Nanobody variants against a Microviridae nonstructural protein

An arginine projected from a strand of the target, a nonstructural protein from Microviridae, placing a positive charge beside a glutamate and a largely hydrophobic patch. The starting nanobody was modelled on this site. Every structure and binding outcome described here was computed, and none was measured.

Target sequence: MNHVMITILDRAAGAYSRPSFYAATGQAIRQFQDEINRADKDNVLFAHPDDFDLYELGSFDDNTGAFKLLDKPRQIAIGKQLKTGAQQ

Starting nanobody: QVQLQESGGGSVQAGGSLKLSCAASGRTSGFVYMGWFRQAPGQDREFVATISWAGSTDYADSVKGRFTISRDNAKNTGYLQMNSLKPEDTAVYYCAAEPFDSRTADGEDWYWGQGTQVTVSS

Computed backbone of the complex, before any changes:
């Protein structure tokens, strides 16, 4: 089974997060959207959604133990576009 | 179930342009990816272009600079602008899409359209 490798780019820091693995890309986007909209002052994704974007890095096949990386990170969601319009 | 329907195919002389559309019908929350594939007679189906929900695009080398994929997320519709068409572009063009509610990353769960014929004469 392939697992999608997903990371978050913090454009203000210029850095990608430690990767996370998901069964499907849509699950990662849903979780990212939920975090963008989780009201908590300690949640930097909620506080600064314009700074964060979601990227796919590749996949991991748990049958073979093999990674397959994309040529470059692929943007799959933009934090700015996922805010539901709730204001602080 | 989701249904994908291609339109905009037809015949054109070499150097001409066509724009394909792919409209989704049925209940869906949208697509993580939309893409175009093509199949010429006696050939395997080949990748043409894909676009992520965020708008990130990838193209086959044979079409880079000539084809542009786009999408309208509000309408669940994808587009392929094909410029500078060559006889080698003659094929049936298929729209495909990966839904947000997919449970696996194996690629076997993409939806596929029935195809639209593109014919480029010299």

Numbering ran sequentially along each chain, without an antibody scheme. The arginine, target R74, formed a salt bridge with binder D58 and met binder Y33, which also hydrogen bonded to target E56. In CDR2, S52, A54 and S56 lay along the target strand from Q75 to I78, and W53 rested against target I29, A77 and L82. Binder V32 and F100 also met I29, on a target helix, while binder A105 contacted target N2 and A23.

Given F100W and A105L in CDR3, the first variant was expected to fall far short of the starting design, the initial reference, in binding the target. Binder F100 had rested on target I29, and A105 had touched target N2 and shared a backbone hydrogen bond with A23. With both enlarged, the nanobody could not be placed reliably. This pair alone did not show which replacement was responsible.

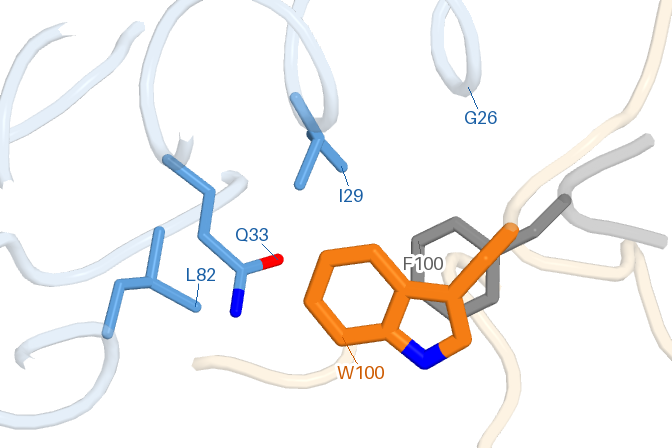
F100W is shown near target G26, I29, Q33 and L82, with the old side chain gray, the new one orange and target residues blue. Only one of the repeated predictions is pictured each time, with dashes for its possible hydrogen bonds; some don't hold up in repeat predictions, and the text doesn't count them.

Were the binder to take on F100W alone, the predicted result would be a large loss of binding. Again no dependable complex emerged, so tryptophan was enough to do the damage without A105L. Its double ring may have been too bulky for the space that phenylalanine occupied against target I29.

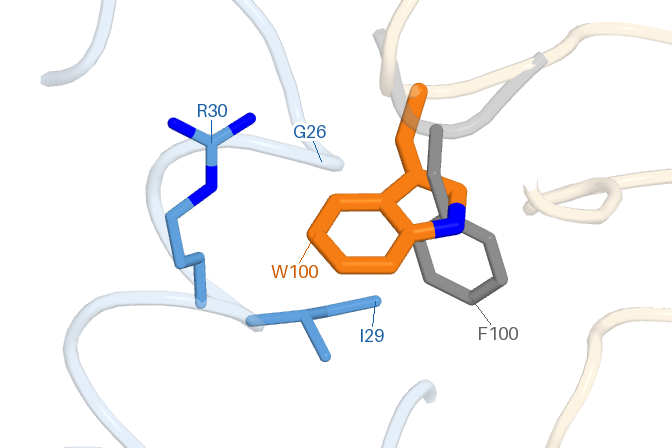
F100W, overlaid on the reference pose, is shown with target G26, I29 and R30.

The R103S variant was predicted to keep roughly the affinity of the reference. In CDR3, R103 had only grazed target A23, A24 and Q27, and serine still grazed the two alanines. Elsewhere, target R74 lost its salt bridge to binder D58 but gained hydrogen bonds from binder T50 and S56, changes that may have offset each other. The reference was unchanged.

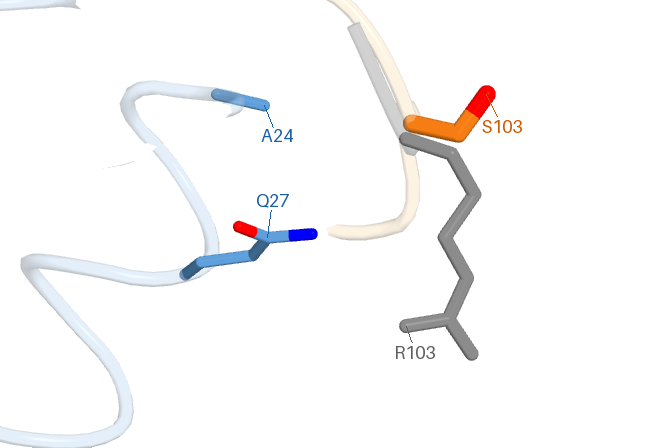
R103S is shown beside target A24 and Q27.

In the F100Y variant, modelled recognition of the target was far poorer than in the reference. Tyrosine added only a hydroxyl to the ring that had lain against target I29, yet the binding pose became uncertain. Together with the tryptophan result, this suggested a snug hydrophobic contact with little tolerance for extra size or polarity.

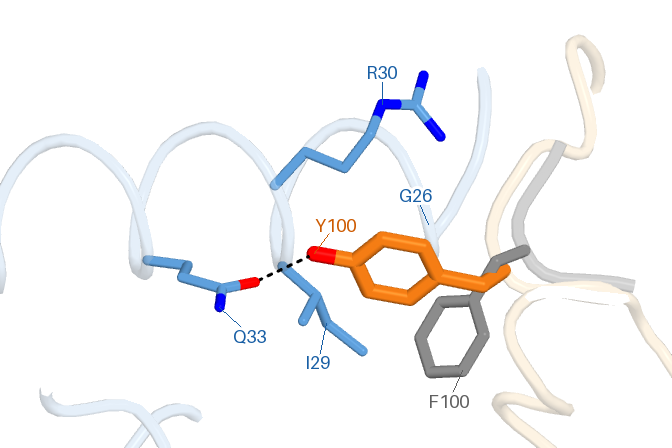
F100Y is shown with target G26, I29, R30 and Q33.

As far as predicted binding went, A54M was strongly detrimental. The small methyl group of binder A54 had nestled against target Q75, I76, A77 and I78. Methionine gave no trustworthy pose, perhaps because its long side chain kept CDR2 from lying close to that strand.

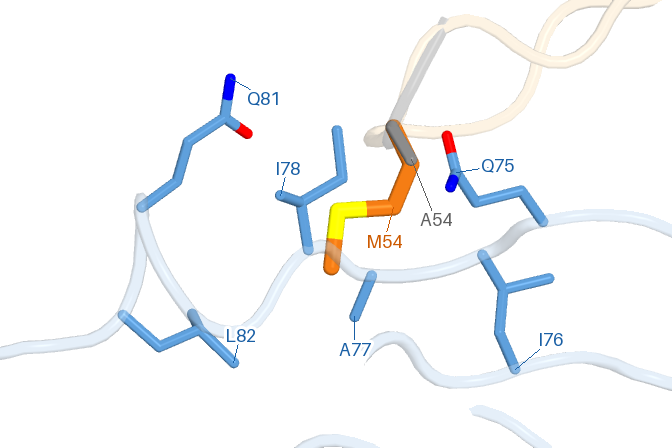
A54M, overlaid on the reference pose, is shown with target Q75 to I78, Q81 and L82.

Given T50D and S52T in CDR2, the variant was expected to surpass the reference in binding the target. Binder T50 had made no consistent contact, whereas D50 formed a salt bridge and a backbone-mediated hydrogen bond with target R74. T52 preserved the serine's hydrogen bond to the target Q75 backbone and its contact with I76, and also leaned on R74.

Around them, target R74 gave up its salt bridge to binder D58 and gained a backbone-mediated hydrogen bond with binder S56, while binder Y33 shifted its packing from R74 to target T25. Aspartate at 50 plausibly offered the arginine a better placed negative charge, although the two replacements were not separated here. Both were carried forward in the new reference.

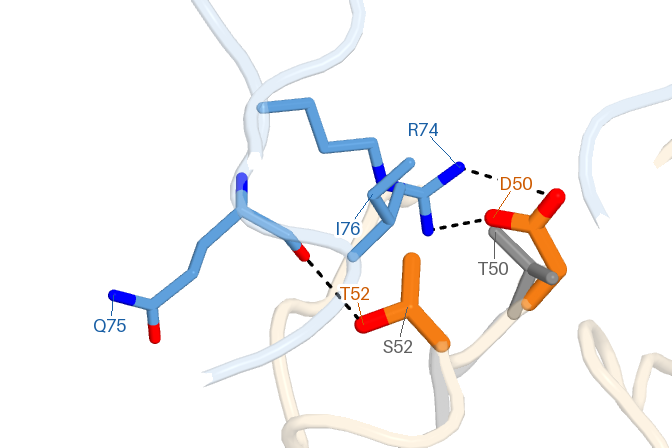
T50D and S52T are shown with target R74, Q75 and I76.

Were this reference to take on A54F, the computed result would be a large loss of binding. Alanine had contacted target Q75, I76 and A77. Phenylalanine left Q75 and reached the target's helical Q81 and L82, while binder T52 lost both its hydrogen bond to Q75 and its packing against I76. The ring seemed to pry CDR2 off the strand, a cost that new packing by binder Y33 and A105 did not repay.

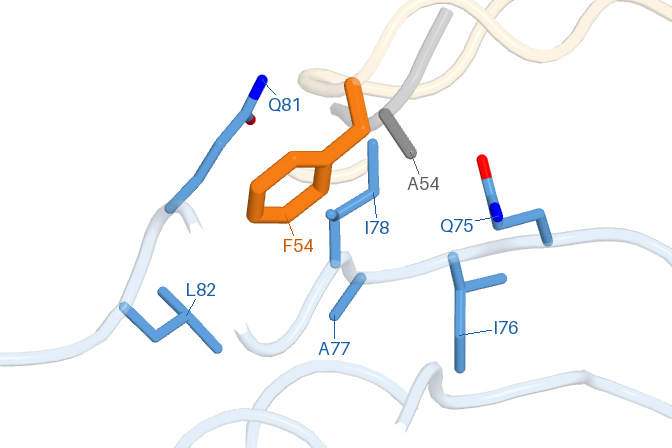
A54F is shown with target Q75 to I78, Q81 and L82.

The Y33R variant was predicted to gain affinity for the target. In CDR1, tyrosine had hydrogen bonded to target T25 and E56 and rested against T25. Arginine kept a hydrogen bond to T25 and formed a salt bridge with E56. It also brought a positive charge close to target R74, but the new pairing apparently outweighed that repulsion, perhaps helped by the negative charge of binder D50. Y33R joined the reference.

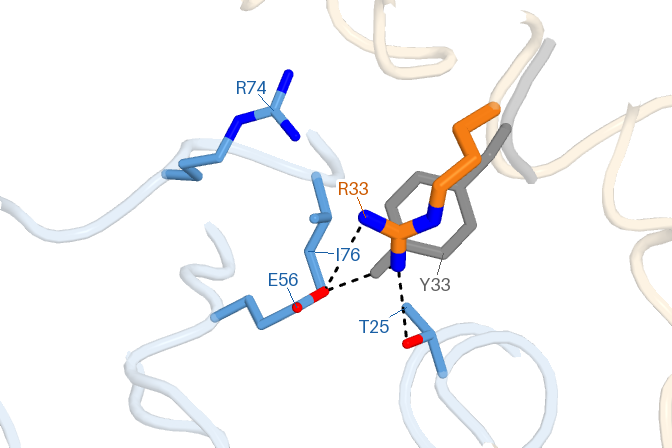
Y33R is shown with target T25, E56, R74 and I76.

In the R103M variant, predicted recognition of the target was poorer than in the reference. Binder R103 had brushed target A23, A24 and Q27, and methionine brushed only the alanines. Serine had shown the same pattern without penalty in the starting design, so these contacts did not explain the decline.

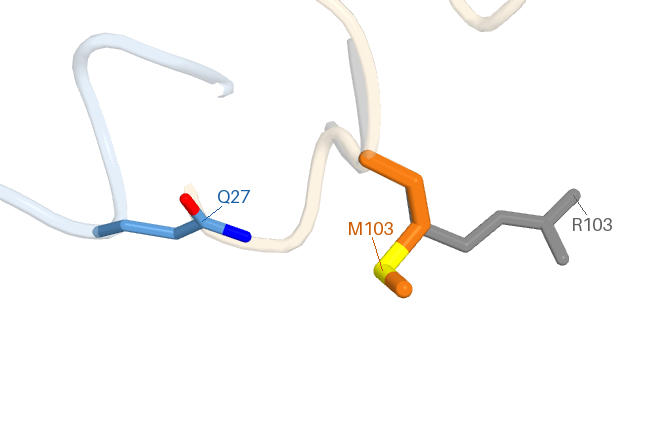
R103M is shown beside target Q27.

For modelled binding, the combination of D50E and D106T was severely detrimental. Binder D50 had paired with target R74, and D106 in CDR3 had hydrogen bonded to both the backbone and side chain of target N2. The variant had no reliable placement. Glutamate kept the charge but may have carried it too far, and threonine removed a carboxylate suited to N2; either or both could have been responsible.

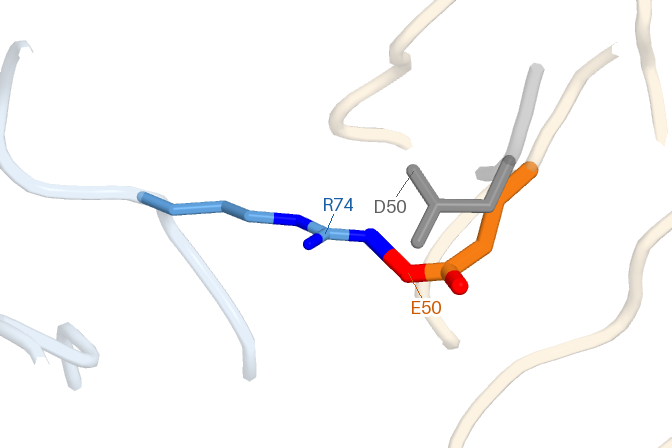
D50E is shown beside target R74.

Given A54V and R103M, the variant was expected to roughly equal the reference in binding the target. Valine covered the same target stretch as alanine, Q75 to I78, and methionine kept the arginine's glancing contacts. Binder W53 gained packing against target I29 and a hydrogen bond to the I76 backbone, while binder T52 lost its contact with I76. The gains may have balanced the losses, and the pair was not adopted.

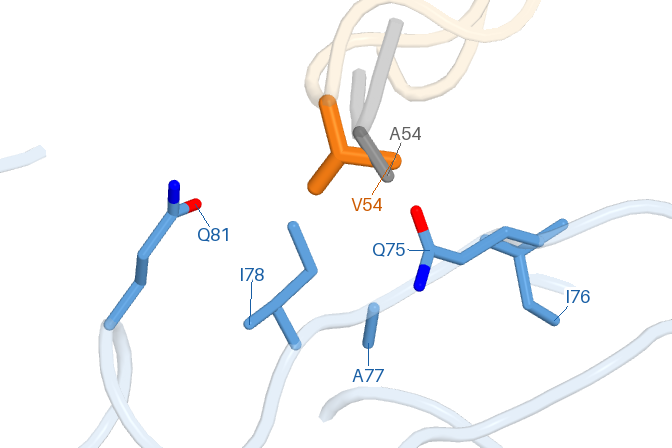
A54V from the paired variant is shown with target Q75 to I78 and Q81.

Were the binder to take on A54V alone, essentially no change in binding would be predicted. Valine again preserved the alanine's contacts, and at target I76 a hydrogen bond from binder W53 replaced packing by binder T52. Position 54 thus appeared to have room for a small branched side chain, though not for methionine or phenylalanine. Alanine stayed in the reference.

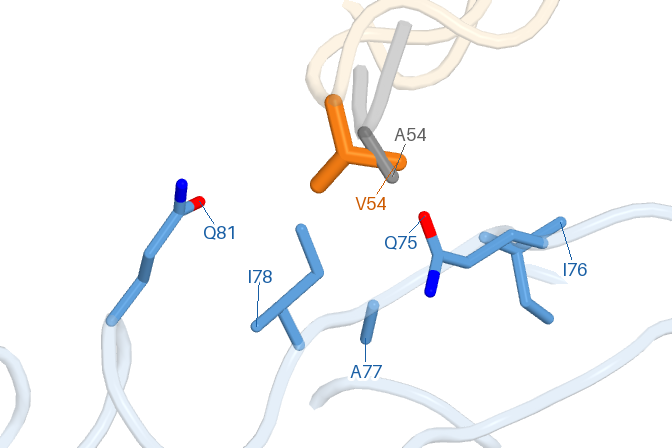
A54V alone is shown with target Q75 to I78 and Q81.

The variant with T57W and R103M was predicted to lose affinity for the target. In CDR2, tryptophan only skimmed target R74, as threonine had, and binder position 103 remained at the fringe of target A23, A24 and Q27. The contacts offered no explanation. Because R103M had been unfavorable alone, the loss could not be assigned to T57W.

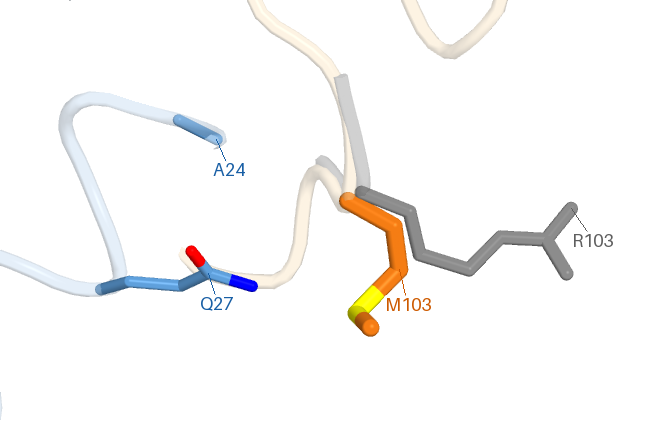
R103M is shown with target A24 and Q27.

In the E98D variant, computed recognition of the target was far poorer than in the reference. E98 in CDR3 had made only marginal contact with target T25, yet shortening it by a methylene left the complex ill defined. So light a contact did not account for the result. The glutamate may instead have supported the shape of the binder's own loops.

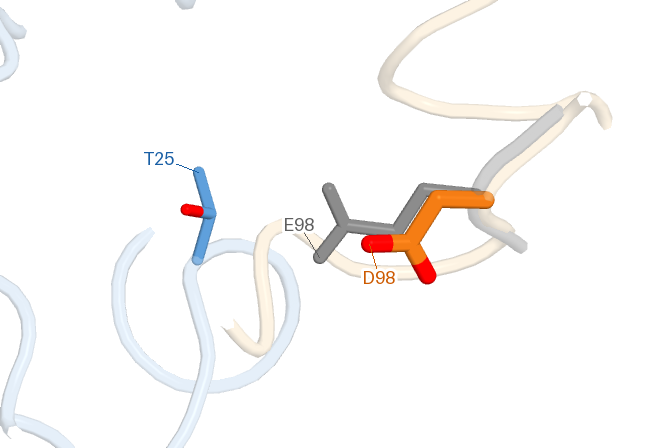
E98D, overlaid on the reference pose, is shown beside target T25.

As far as binding the target went, D50S was predicted to be highly detrimental. Serine removed the charge behind the salt bridge to target R74, and no convincing pose remained. This single replacement supported the inference that the reference relied on the aspartate, perhaps especially with binder R33 now close to the target arginine.

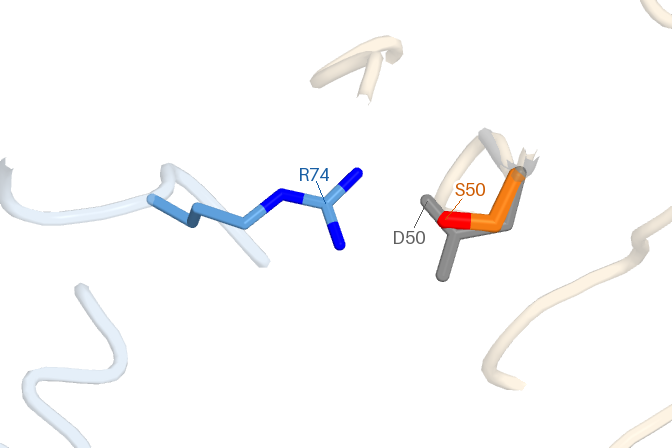
D50S, overlaid on the reference pose, is shown beside target R74.

Given S56F in CDR2, the variant was expected to fall well short of the reference in binding the target. Binder S56 had made a backbone-mediated hydrogen bond with target R74 and lain against Q75. With phenylalanine, the nanobody's position could not be settled. A large nonpolar ring was probably a poor match for this polar part of the strand.

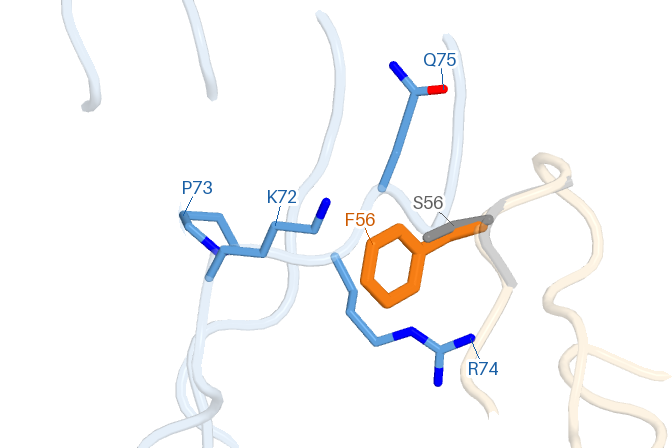
S56F, overlaid on the reference pose, is shown with target K72, P73, R74 and Q75.

Were the binder to take on S56D, the predicted result would be an improvement in binding. Aspartate retained the serine's contacts, added a salt bridge and packing with target R74, and hydrogen bonded to the target Q75 backbone. The arginine now paired with both D50 and D56 of the binder, suggesting that a short acid suited the charge and the space here. S56D was carried forward.

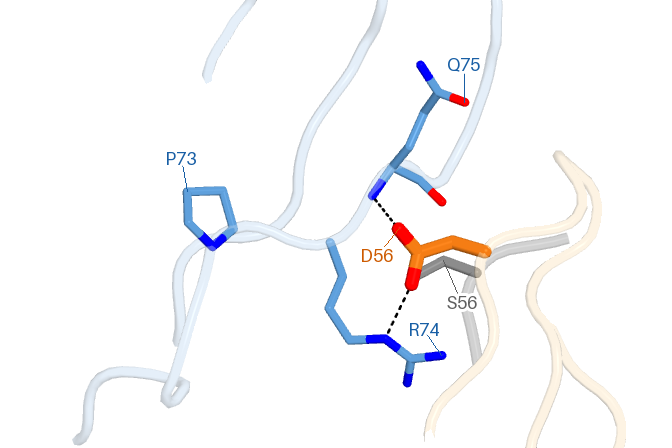
S56D is shown with target P73, R74 and Q75.

That variant was the best overall. It carried Y33R, T50D, S52T and S56D, had a confidently modelled interface, and was predicted to bind far better than the starting nanobody.

Final nanobody: QVQLQESGGGSVQAGGSLKLSCAASGRTSGFVRMGWFRQAPGQDREFVADITWAGDTDYADSVKGRFTISRDNAKNTGYLQMNSLKPEDTAVYYCAAEPFDSRTADGEDWYWGQGTQVTVSS

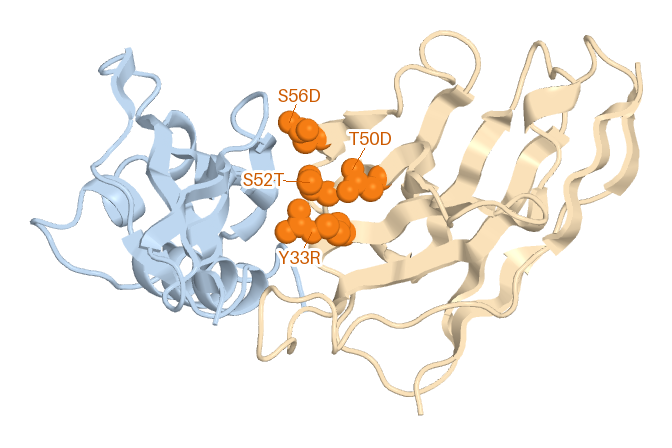
The whole final complex is shown with the target pale blue, the binder pale orange and the side chains that differ from the start as orange spheres.

The predictions favored a binder that complemented the target's charges, with aspartates at binder positions 50 and 56 for target R74 and an arginine at 33 for target E56. Along the target strand from Q75 to I78, they favored compact side chains: a small hydroxyl-bearing residue at binder 52 to reach the backbone, and alanine or valine at 54. Phenylalanine was preferred at binder 100, against target I29. Binder V32 and W53 supplied further hydrophobic packing, and A105 and D106 hydrogen bonded to target A23 and N2, although none of these four was varied alone.

The predictions disfavored bulky side chains at binder 54 and 56, tryptophan or tyrosine at 100, loss of the acid at 50 and shortening of E98. Replacements at the peripheral binder positions 57 and 103 brought no predicted gain.